Mutational analysis of a nanobody designed against AP complex subunit sigma

The target was the eukaryotic AP complex subunit sigma: MIRCFLVINNFGKPRLIKFYERLSNEERQKAIEDAYRLVSKRLDDLCNFVEDDNLFGGDSQLIYRHFATLYFIVICDKAESELGILDLIQVYVETLDKSFENVCELDIIFNQQKAGLILDQMITGGLVLETNSQEIVTKYKELERSMKQQEKESSNKNAGGTTGSYNKSPRAF

The starting nanobody, numbered sequentially along its chain, was: QVQLQESGGGLVQAGGSLRLSCAASGSTVSKNVVTWYRQAPGKQREWVATMGKGGYTLYASSVEGRFTLSRDNAKNTVYLQMNSLKPEDTAVYYCNLDRSLKLYWGQGTQVTVSS

Predicted starting complex, target first:
């Protein structure tokens, strides 16, 4: 089973966090810090696999890929295939790229809900549901259309005009 | 096949100016993130400046106010204008291009600032 999926930048700043088991805030923060420490210490982009018996109280493996400024990290039990998890990470990045058109770190920072919902089409409850990138995009677009219709209906109900929209500063790092 | 070529490095006296160029082929600089790094002998590579897809710019505190990014889309080139150069700016300057979370690096250009 997949225990968590983390996206963390080169400086240790989390960009996406998904836990598939119940953890306290302290346990979540420790998992993030440990994951970053393990991947950033490697300094060799060729190392995609890290065993650490202390992750999640033991019996876990950490599998990751480094894409540009981002570490894509999966912590799972030892029942998961290492190559299967590497392929899953690759499919997620390809799906993000299809969805954002030349995806970059800023797209994830400003669209964390979208990035998370795309991942939810692939993984639910620590189980891999879908690995076909085009099917994931299709399911996300259907979900996005449904959310936009619900937002339009709520806005019409409130008849109170538009909320002020401010473009978020790129400096929100 | 994405390729980057840096140019414009050289020897300059302190207080002088240089303009570095990062010319790209196989990808469009305006649709991707282009970043300048530098590496002095015996030191780790450090971030200098970044130009994002929308043309926004970010600078390291050590160069802010002295270095300016610009872009020529017709030439598919990003420029780093370096003013008020100091001996501590001496390094090999590298550009990279981030397309779809994949990095492409140039070979680097030497900048030497004499006191």
């Amino acid at each position: 089973m997949i225990r968590c999926f983390l996206v963390i930048n080169n400086f240790g700043k989390p960009r996406l966090i998904k836990f598939y088991e119940r953890l306290s805030n302290e346990e979540r923060q420790k998992a993030i810090e440990d994951a970053y420490r393990l991947v950033s210490k490697r300094l060799d982009d060729l190392c995609n696999f890290v065993e650490d018996d202390n992750l999640f109280g033991g019996d876990s493996q950490l599998i990751y890929r480094h894409f540009a400024t981002l570490y894509f990290i999966v912590i799972c039990d030892k029942a998961e295939s290492e190559l299967g998890i590497l392929d899953l990470i690759q499919v997620y990045v390809e799906t993000l790229d299809k969805s954002f058109e030349n995806v970059c770190e800023l797209d994830i920072i400003f669209n964390q809900q979208k990035a998370g919902l795309i991942l939810d089409q692939m993984i639910t409850g620590g189980l891999v549901l879908e690995t076909n990138s085009q099917e994931i995009v299709t399911k996300y677009k259907e979900l996005e259309r449904s959310m936009k219709q619900q937002e339009k209906e709520s806005s019409n109900k409130n008849a109170g005009g538009t909320t002020g929209s401010y473009n978020k500063s790129p400096r929100a790092f | 096949q994405v390729q980057l070529q840096e140019s414009g490095g050289g020897l300059v006296q302190a207080g002088g100016s240089l303009r570095l160029s990062c010319a790209a082929s196989g990808s469009t600089v305006s649709k991707n993130v282009v970043t300048w790094y530098r590496q002095a002998p015996g030191k780790q590579r450090e971030w200098v400046a970044t130009m994002g897809k929308g043309g926004y710019t970010l600078y390291a505190s050590s160069v802010e106010g002295r270095f300016t990014l610009s872009r020529d889309n017709a030439k598919n080139t990003v420029y780093l204008q370096m003013n008020s150069l100091k001996p501590e700016d001496t390094a090999v300057y590298y550009c990279n291009l981030d397309r779809s979370l994949k990095l492409y690096w140039g070979q680097g250009t030497q900048v030497t600032v004499s006191s």

All structures and binding changes described here were predicted by a computational model, and none was measured.

Per the model, p.Ser100Gly in CDR3 probably impaired recognition of the target severely. Ser100 had rested against target Asp97 and hydrogen-bonded to Asp97 and Asn102, whereas the mutant could not be placed reliably. Loss of the hydroxyl and a more flexible loop may both have contributed.

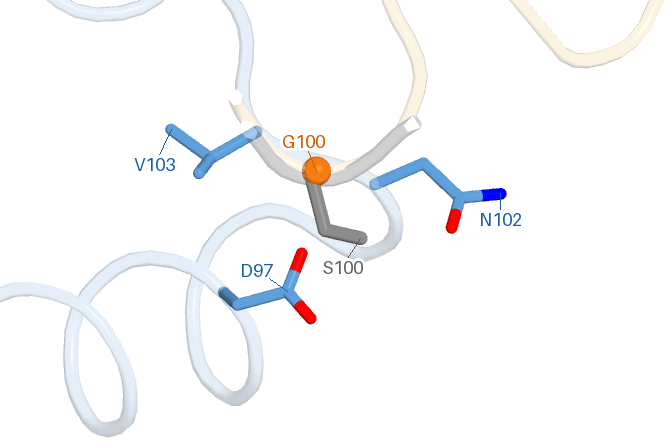
The p.Ser100Gly site, with the old residue in gray, the new one in orange and target Asp97, Asn102 and Val103 in blue. These views use one predicted model apiece and draw its polar contacts as dashes; the description keeps to bonds found in a majority of the models.

In the starting design, p.Leu101Val seemed highly unfavorable to predicted binding. Leu101 of CDR3 had occupied a largely hydrophobic pocket formed by target Phe67, Ala68, Leu70, Phe72, Val103 and Cys104, with backbone hydrogen bonds to Ala68 and Val103. No dependable binding mode emerged for the mutant, perhaps because the shorter, beta-branched valine filled this pocket poorly.

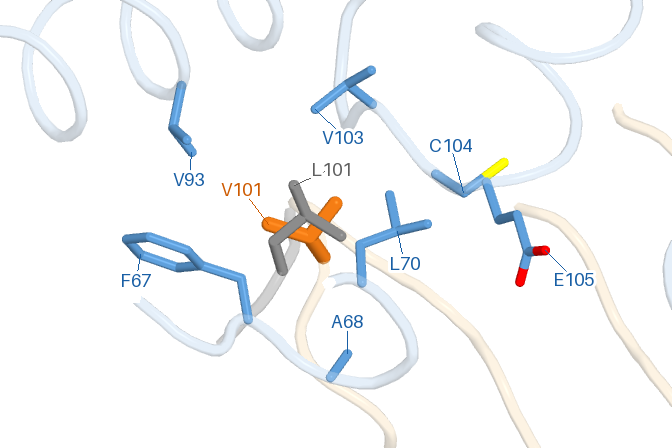
The p.Leu101Val site with target Phe67, Ala68, Leu70 and Val103.

Relative to the starting design, the CDR2 mutations p.Gly52Tyr, p.Tyr56Trp and p.Leu58Ile together made the nanobody a better predicted binder. Tyr52 lay against target Leu106, where glycine had made no lasting contact. Trp56 kept its predecessor's contact with Leu106 and also reached target Phe110, while Ile58, like leucine, met target Phe173. Broader coverage of nonpolar surface plausibly explained the gain, although this mutant alone could not apportion it. All three mutations were carried forward.

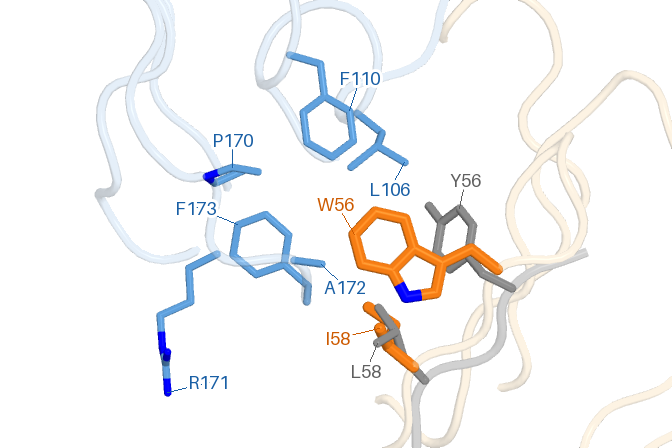
The p.Tyr56Trp and p.Leu58Ile sites with target Leu106, Phe110 and Phe173.

For this new binder, combining p.Trp56Val, p.Leu101Ile and p.Leu103Trp was predicted to hinder binding greatly. Trp56 had covered target Leu106 and Phe110, Leu101 had filled the pocket, and Leu103 of CDR3 had touched target Ala68. The mutant gave no trustworthy complex, so the loss could not be traced to any one mutation.

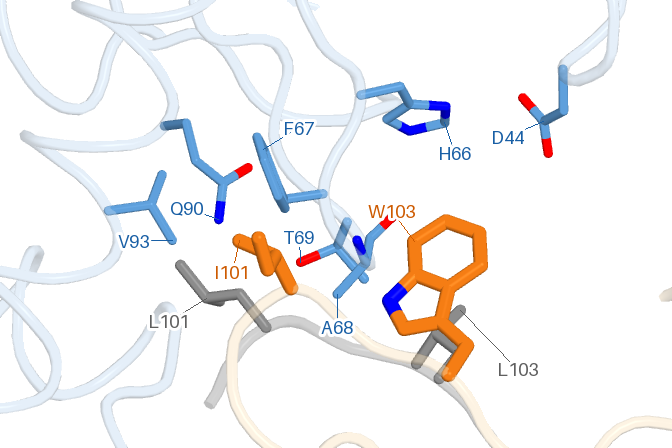
The p.Leu101Ile and p.Leu103Trp sites, overlaid on the earlier design's pose, with target Phe67, Ala68 and Thr69.

In the p.Tyr52Gly mutant, modelled recognition was far poorer than in the best design so far. The reversion removed the contact with target Leu106, and glycine offered no replacement. This isolated Tyr52 as an important part of the CDR2 changes, presumably because its ring buried the target leucine.

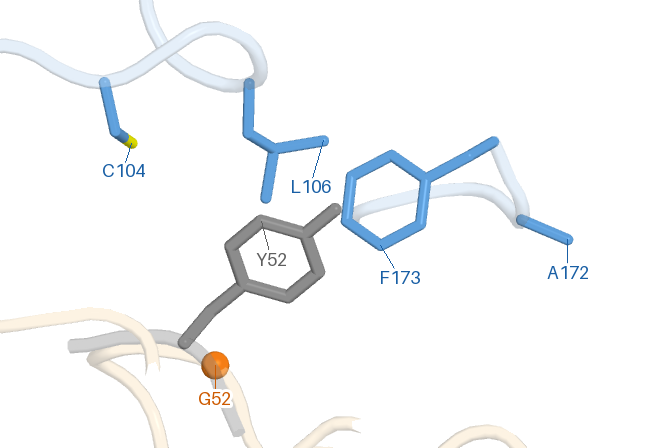
The p.Tyr52Gly site with target Cys104, Leu106 and Phe173.

According to the model, p.Trp56Tyr probably left recognition about intact. Tyrosine did not maintain the contacts of tryptophan with target Leu106 and Phe110, which suggested that they added little in this background. Trp56 was retained.

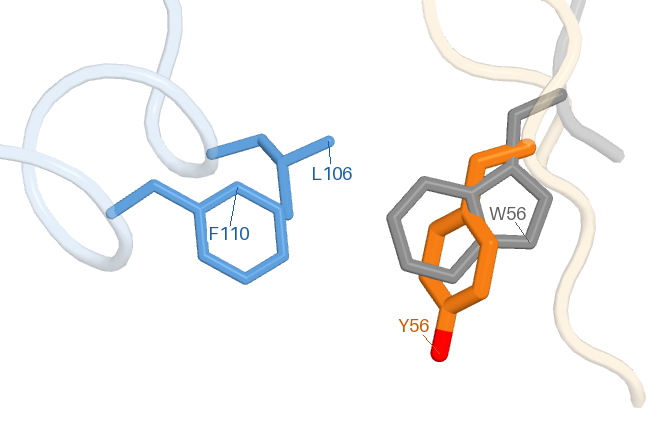
The p.Trp56Tyr site with target Leu106 and Phe110.

When placed together in the best design so far, p.Ser100Tyr, p.Leu101Ile and p.Leu103Val appeared strongly unfavorable to computed binding. The original residues had engaged target Asp97 and Asn102, the pocket and Ala68, respectively. The mutant's position on the target was uncertain, leaving the individual effects unresolved.

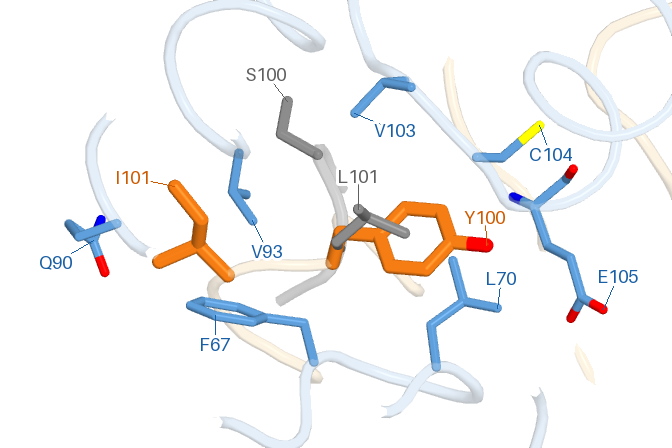
The p.Ser100Tyr and p.Leu101Ile sites, overlaid on the earlier design's pose, with target Phe67, Leu70 and Val103.

Compared with the best design so far, p.Leu101Met made the nanobody a poorer predicted binder. Methionine stayed in the pocket and reached target Val93, but lost the contacts with Ala68 and Phe72 and the backbone hydrogen bond to Ala68. Its flexible, unbranched chain may have matched the pocket less closely than leucine.

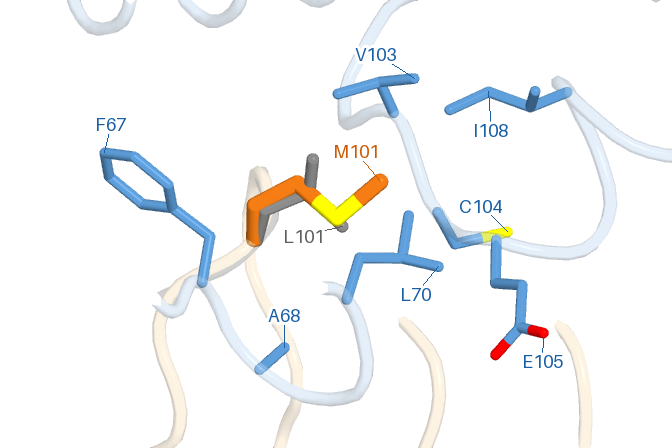
The p.Leu101Met site with target Phe67, Ala68, Leu70 and Val103.

The p.Ser100His mutation was predicted to help binding. Histidine preserved the hydrogen bond to target Asp97, lay against both Asp97 and Asn102, and bonded to Asn102 through its backbone. Elsewhere, binder Asn32 gained a hydrogen bond to target Asn102, while binder Leu101 lost contact with target Leu70. A larger side chain that could still hydrogen-bond apparently suited this polar patch, and His100 was carried forward.

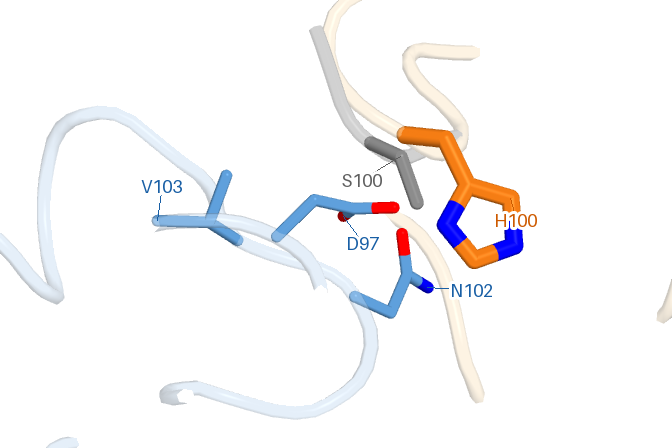
The p.Ser100His site with target Asp97, Asn102 and Val103.

With p.Tyr52Gly repeated in the His100 background, predicted recognition was much poorer than in the best design so far. Tyr52 had contacted target Leu106 and Phe173, and glycine held neither. His100 evidently did not make the aromatic ring dispensable.

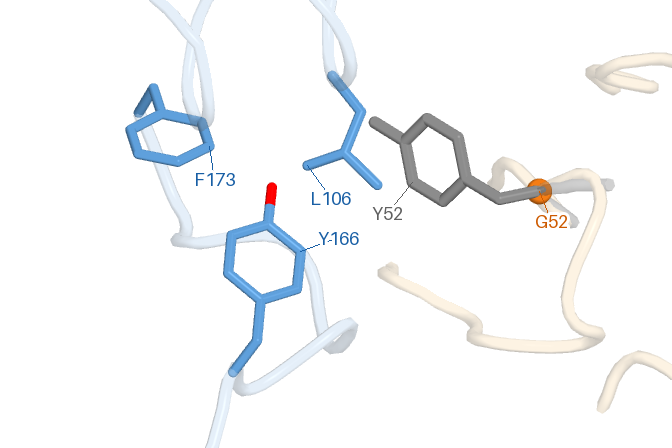
The p.Tyr52Gly site with target Leu106, Tyr166 and Phe173.

Per the model, p.Leu103Asp probably impaired recognition to a large degree. Both side chains touched target Ala68, so the contacts did not explain the result. One possibility was the cost of partly burying a carboxylate beside a nonpolar residue.

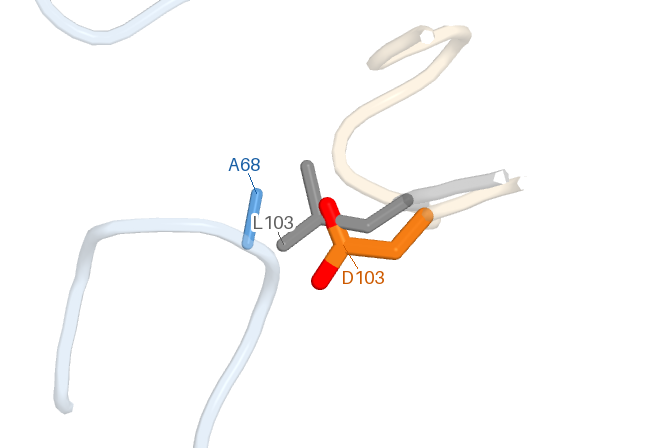
The p.Leu103Asp site with target Ala68.

The combination of p.Val33Ile in CDR1 with p.Asp98Thr and p.Arg99Gln in CDR3 seemed very unfavorable to predicted binding. Binder residue 33 still met target Cys104, and residues 98 and 99 still only grazed target Ala68 and Asn102, respectively. These unchanged contacts offered no explanation, although the extra bulk or the removal of two charges might have disturbed the loops.

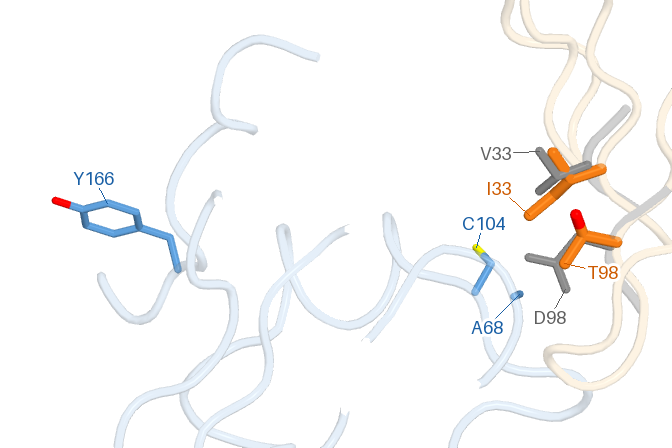
The p.Val33Ile and p.Asp98Thr sites with target Ala68, Cys104 and Tyr166.

Relative to the best design so far, p.Leu101Ile yielded a poorer binder in the model. Isoleucine kept contact with target Phe67, Phe72 and Val103 but lost Cys104 and Ala68, including the backbone hydrogen bond. A new contact between binder framework Trp47 and target Phe11 did not compensate. Because the two side chains are isomers, the result pointed to shape as a requirement of the pocket.

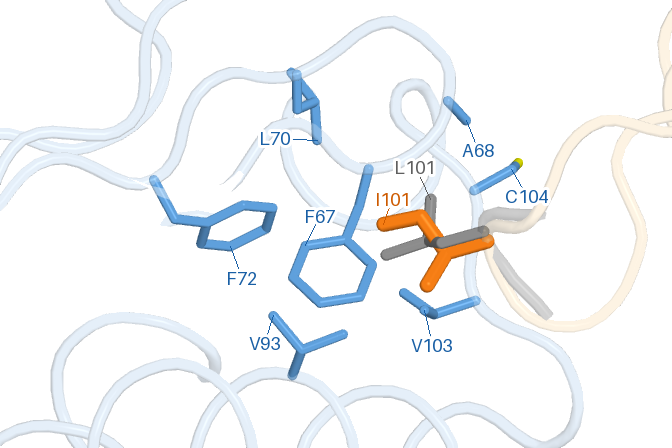
The p.Leu101Ile site with target Phe67, Ala68, Phe72, Val103 and Cys104.

For this binder, p.Leu101Ala was computed to hinder binding severely. The pocket contacts of leucine gave way to a complex that could not be modelled with confidence. A lone methyl group presumably left most of the pocket empty.

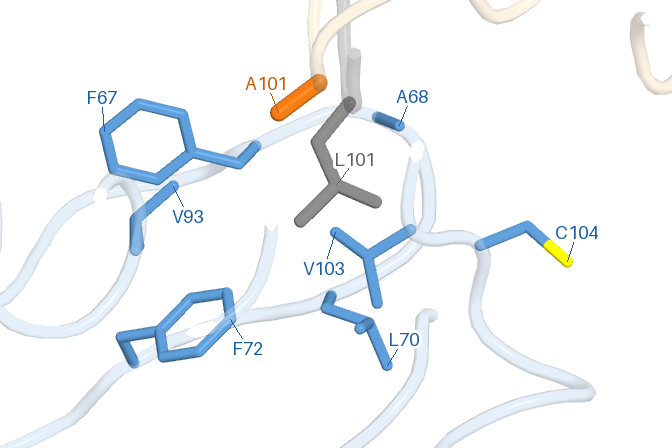
The p.Leu101Ala site, overlaid on the earlier design's pose, with target Phe67, Phe72 and Val103.

In the p.His100Val mutant, predicted recognition was poorer than in the best design so far. The nanobody bound differently: residue 100 left target Asp97 and Asn102 for Phe67, Leu70, Phe72, Val103 and Cys104, forming a backbone hydrogen bond with Val103. Unable to make polar side-chain bonds, valine seemed to be drawn into the pocket that Leu101 had occupied.

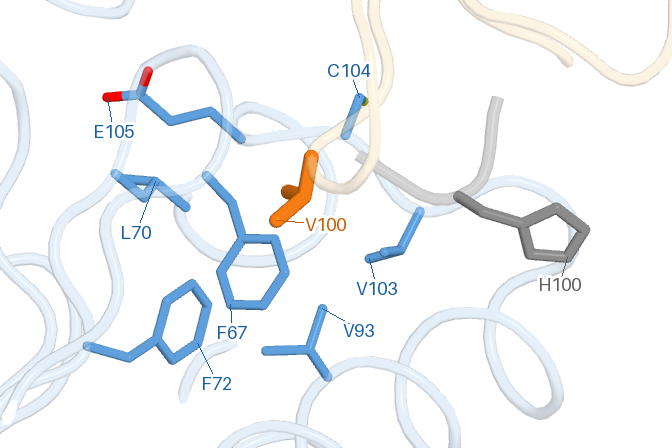
The p.His100Val site, with the earlier binder overlaid on the new pose, near target Phe67, Leu70, Phe72 and Val103.

The model indicated that p.His100Ile probably impaired recognition as well. The pose again shifted, placing isoleucine against target Leu70, Phe72, Val93, Val103 and Cys104, with a backbone hydrogen bond to Val103. This supported the inference that polar bonding at position 100 helped keep CDR3 in register.

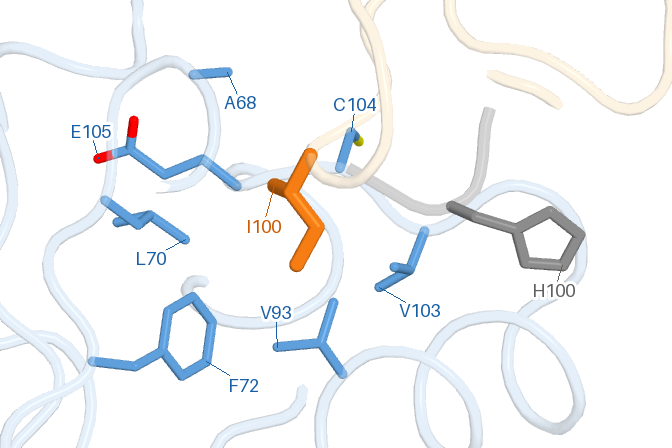
The p.His100Ile site, with the earlier binder overlaid on the new pose, near target Leu70, Phe72, Val93 and Val103.

Placed in the best design so far, p.Val33Thr appeared favorable to predicted binding. Threonine, similar to valine in size but bearing a hydroxyl, kept the contact with target Cys104. The new interactions came from binder Tyr52, which now touched target Cys104 and Asp107 and hydrogen-bonded to Asp107. Threonine may therefore have acted indirectly, by letting the tyrosine settle more closely, and it was retained.

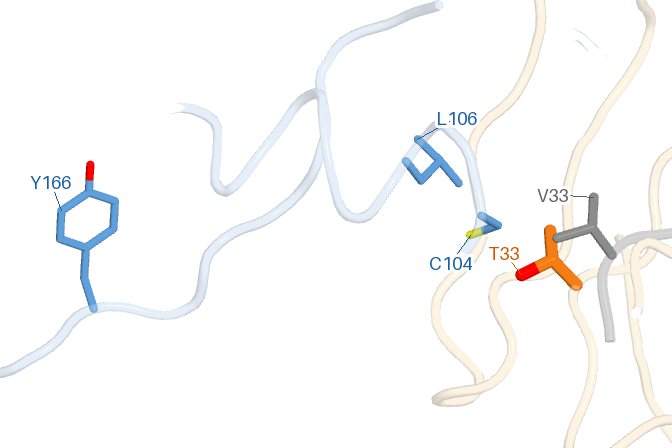
The p.Val33Thr site with target Cys104, Leu106 and Tyr166.

The best design overall carried p.Val33Thr, p.Gly52Tyr, p.Tyr56Trp, p.Leu58Ile and p.Ser100His. It was predicted to bind far better than the starting nanobody, through a confidently modelled interface.

Its sequence was: QVQLQESGGGLVQAGGSLRLSCAASGSTVSKNTVTWYRQAPGKQREWVATMYKGGWTIYASSVEGRFTLSRDNAKNTVYLQMNSLKPEDTAVYYCNLDRHLKLYWGQGTQVTVSS

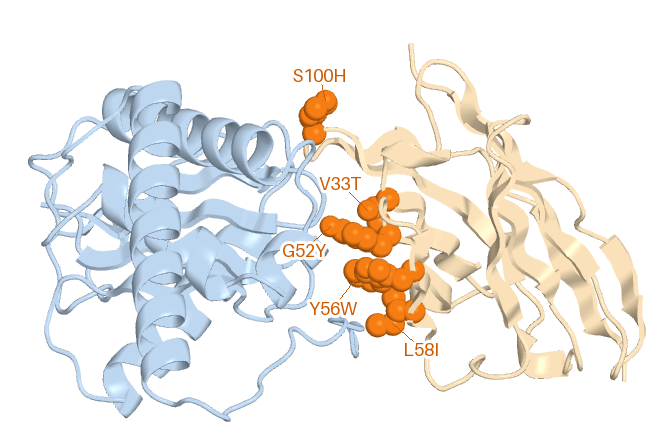
The whole final complex, with the target in pale blue, the binder in pale orange and the side chains that differ from the start as orange spheres.

Overall, the predictions favored an interface carried by binder positions 101, 100 and 52. At 101, leucine suited the target's hydrophobic pocket around Phe67, Phe72 and Val103, with methionine and isoleucine worse and the smaller valine and alanine far worse. At 100, a side chain able to hydrogen-bond to target Asp97 was preferred, histidine above serine. At 52, tyrosine covered target Leu106 and, with threonine at 33, also bonded to target Asp107.

Position 56 accepted either tryptophan or tyrosine, and the effect of Ile58 was never isolated. Binder Lys53 formed a salt bridge with target Asp107 in both the starting and final designs, but its importance was not tested. Besides replacement of Leu101, the predictions argued against glycine at 52 or 100, valine or isoleucine at 100, and aspartate in place of the nonpolar Leu103.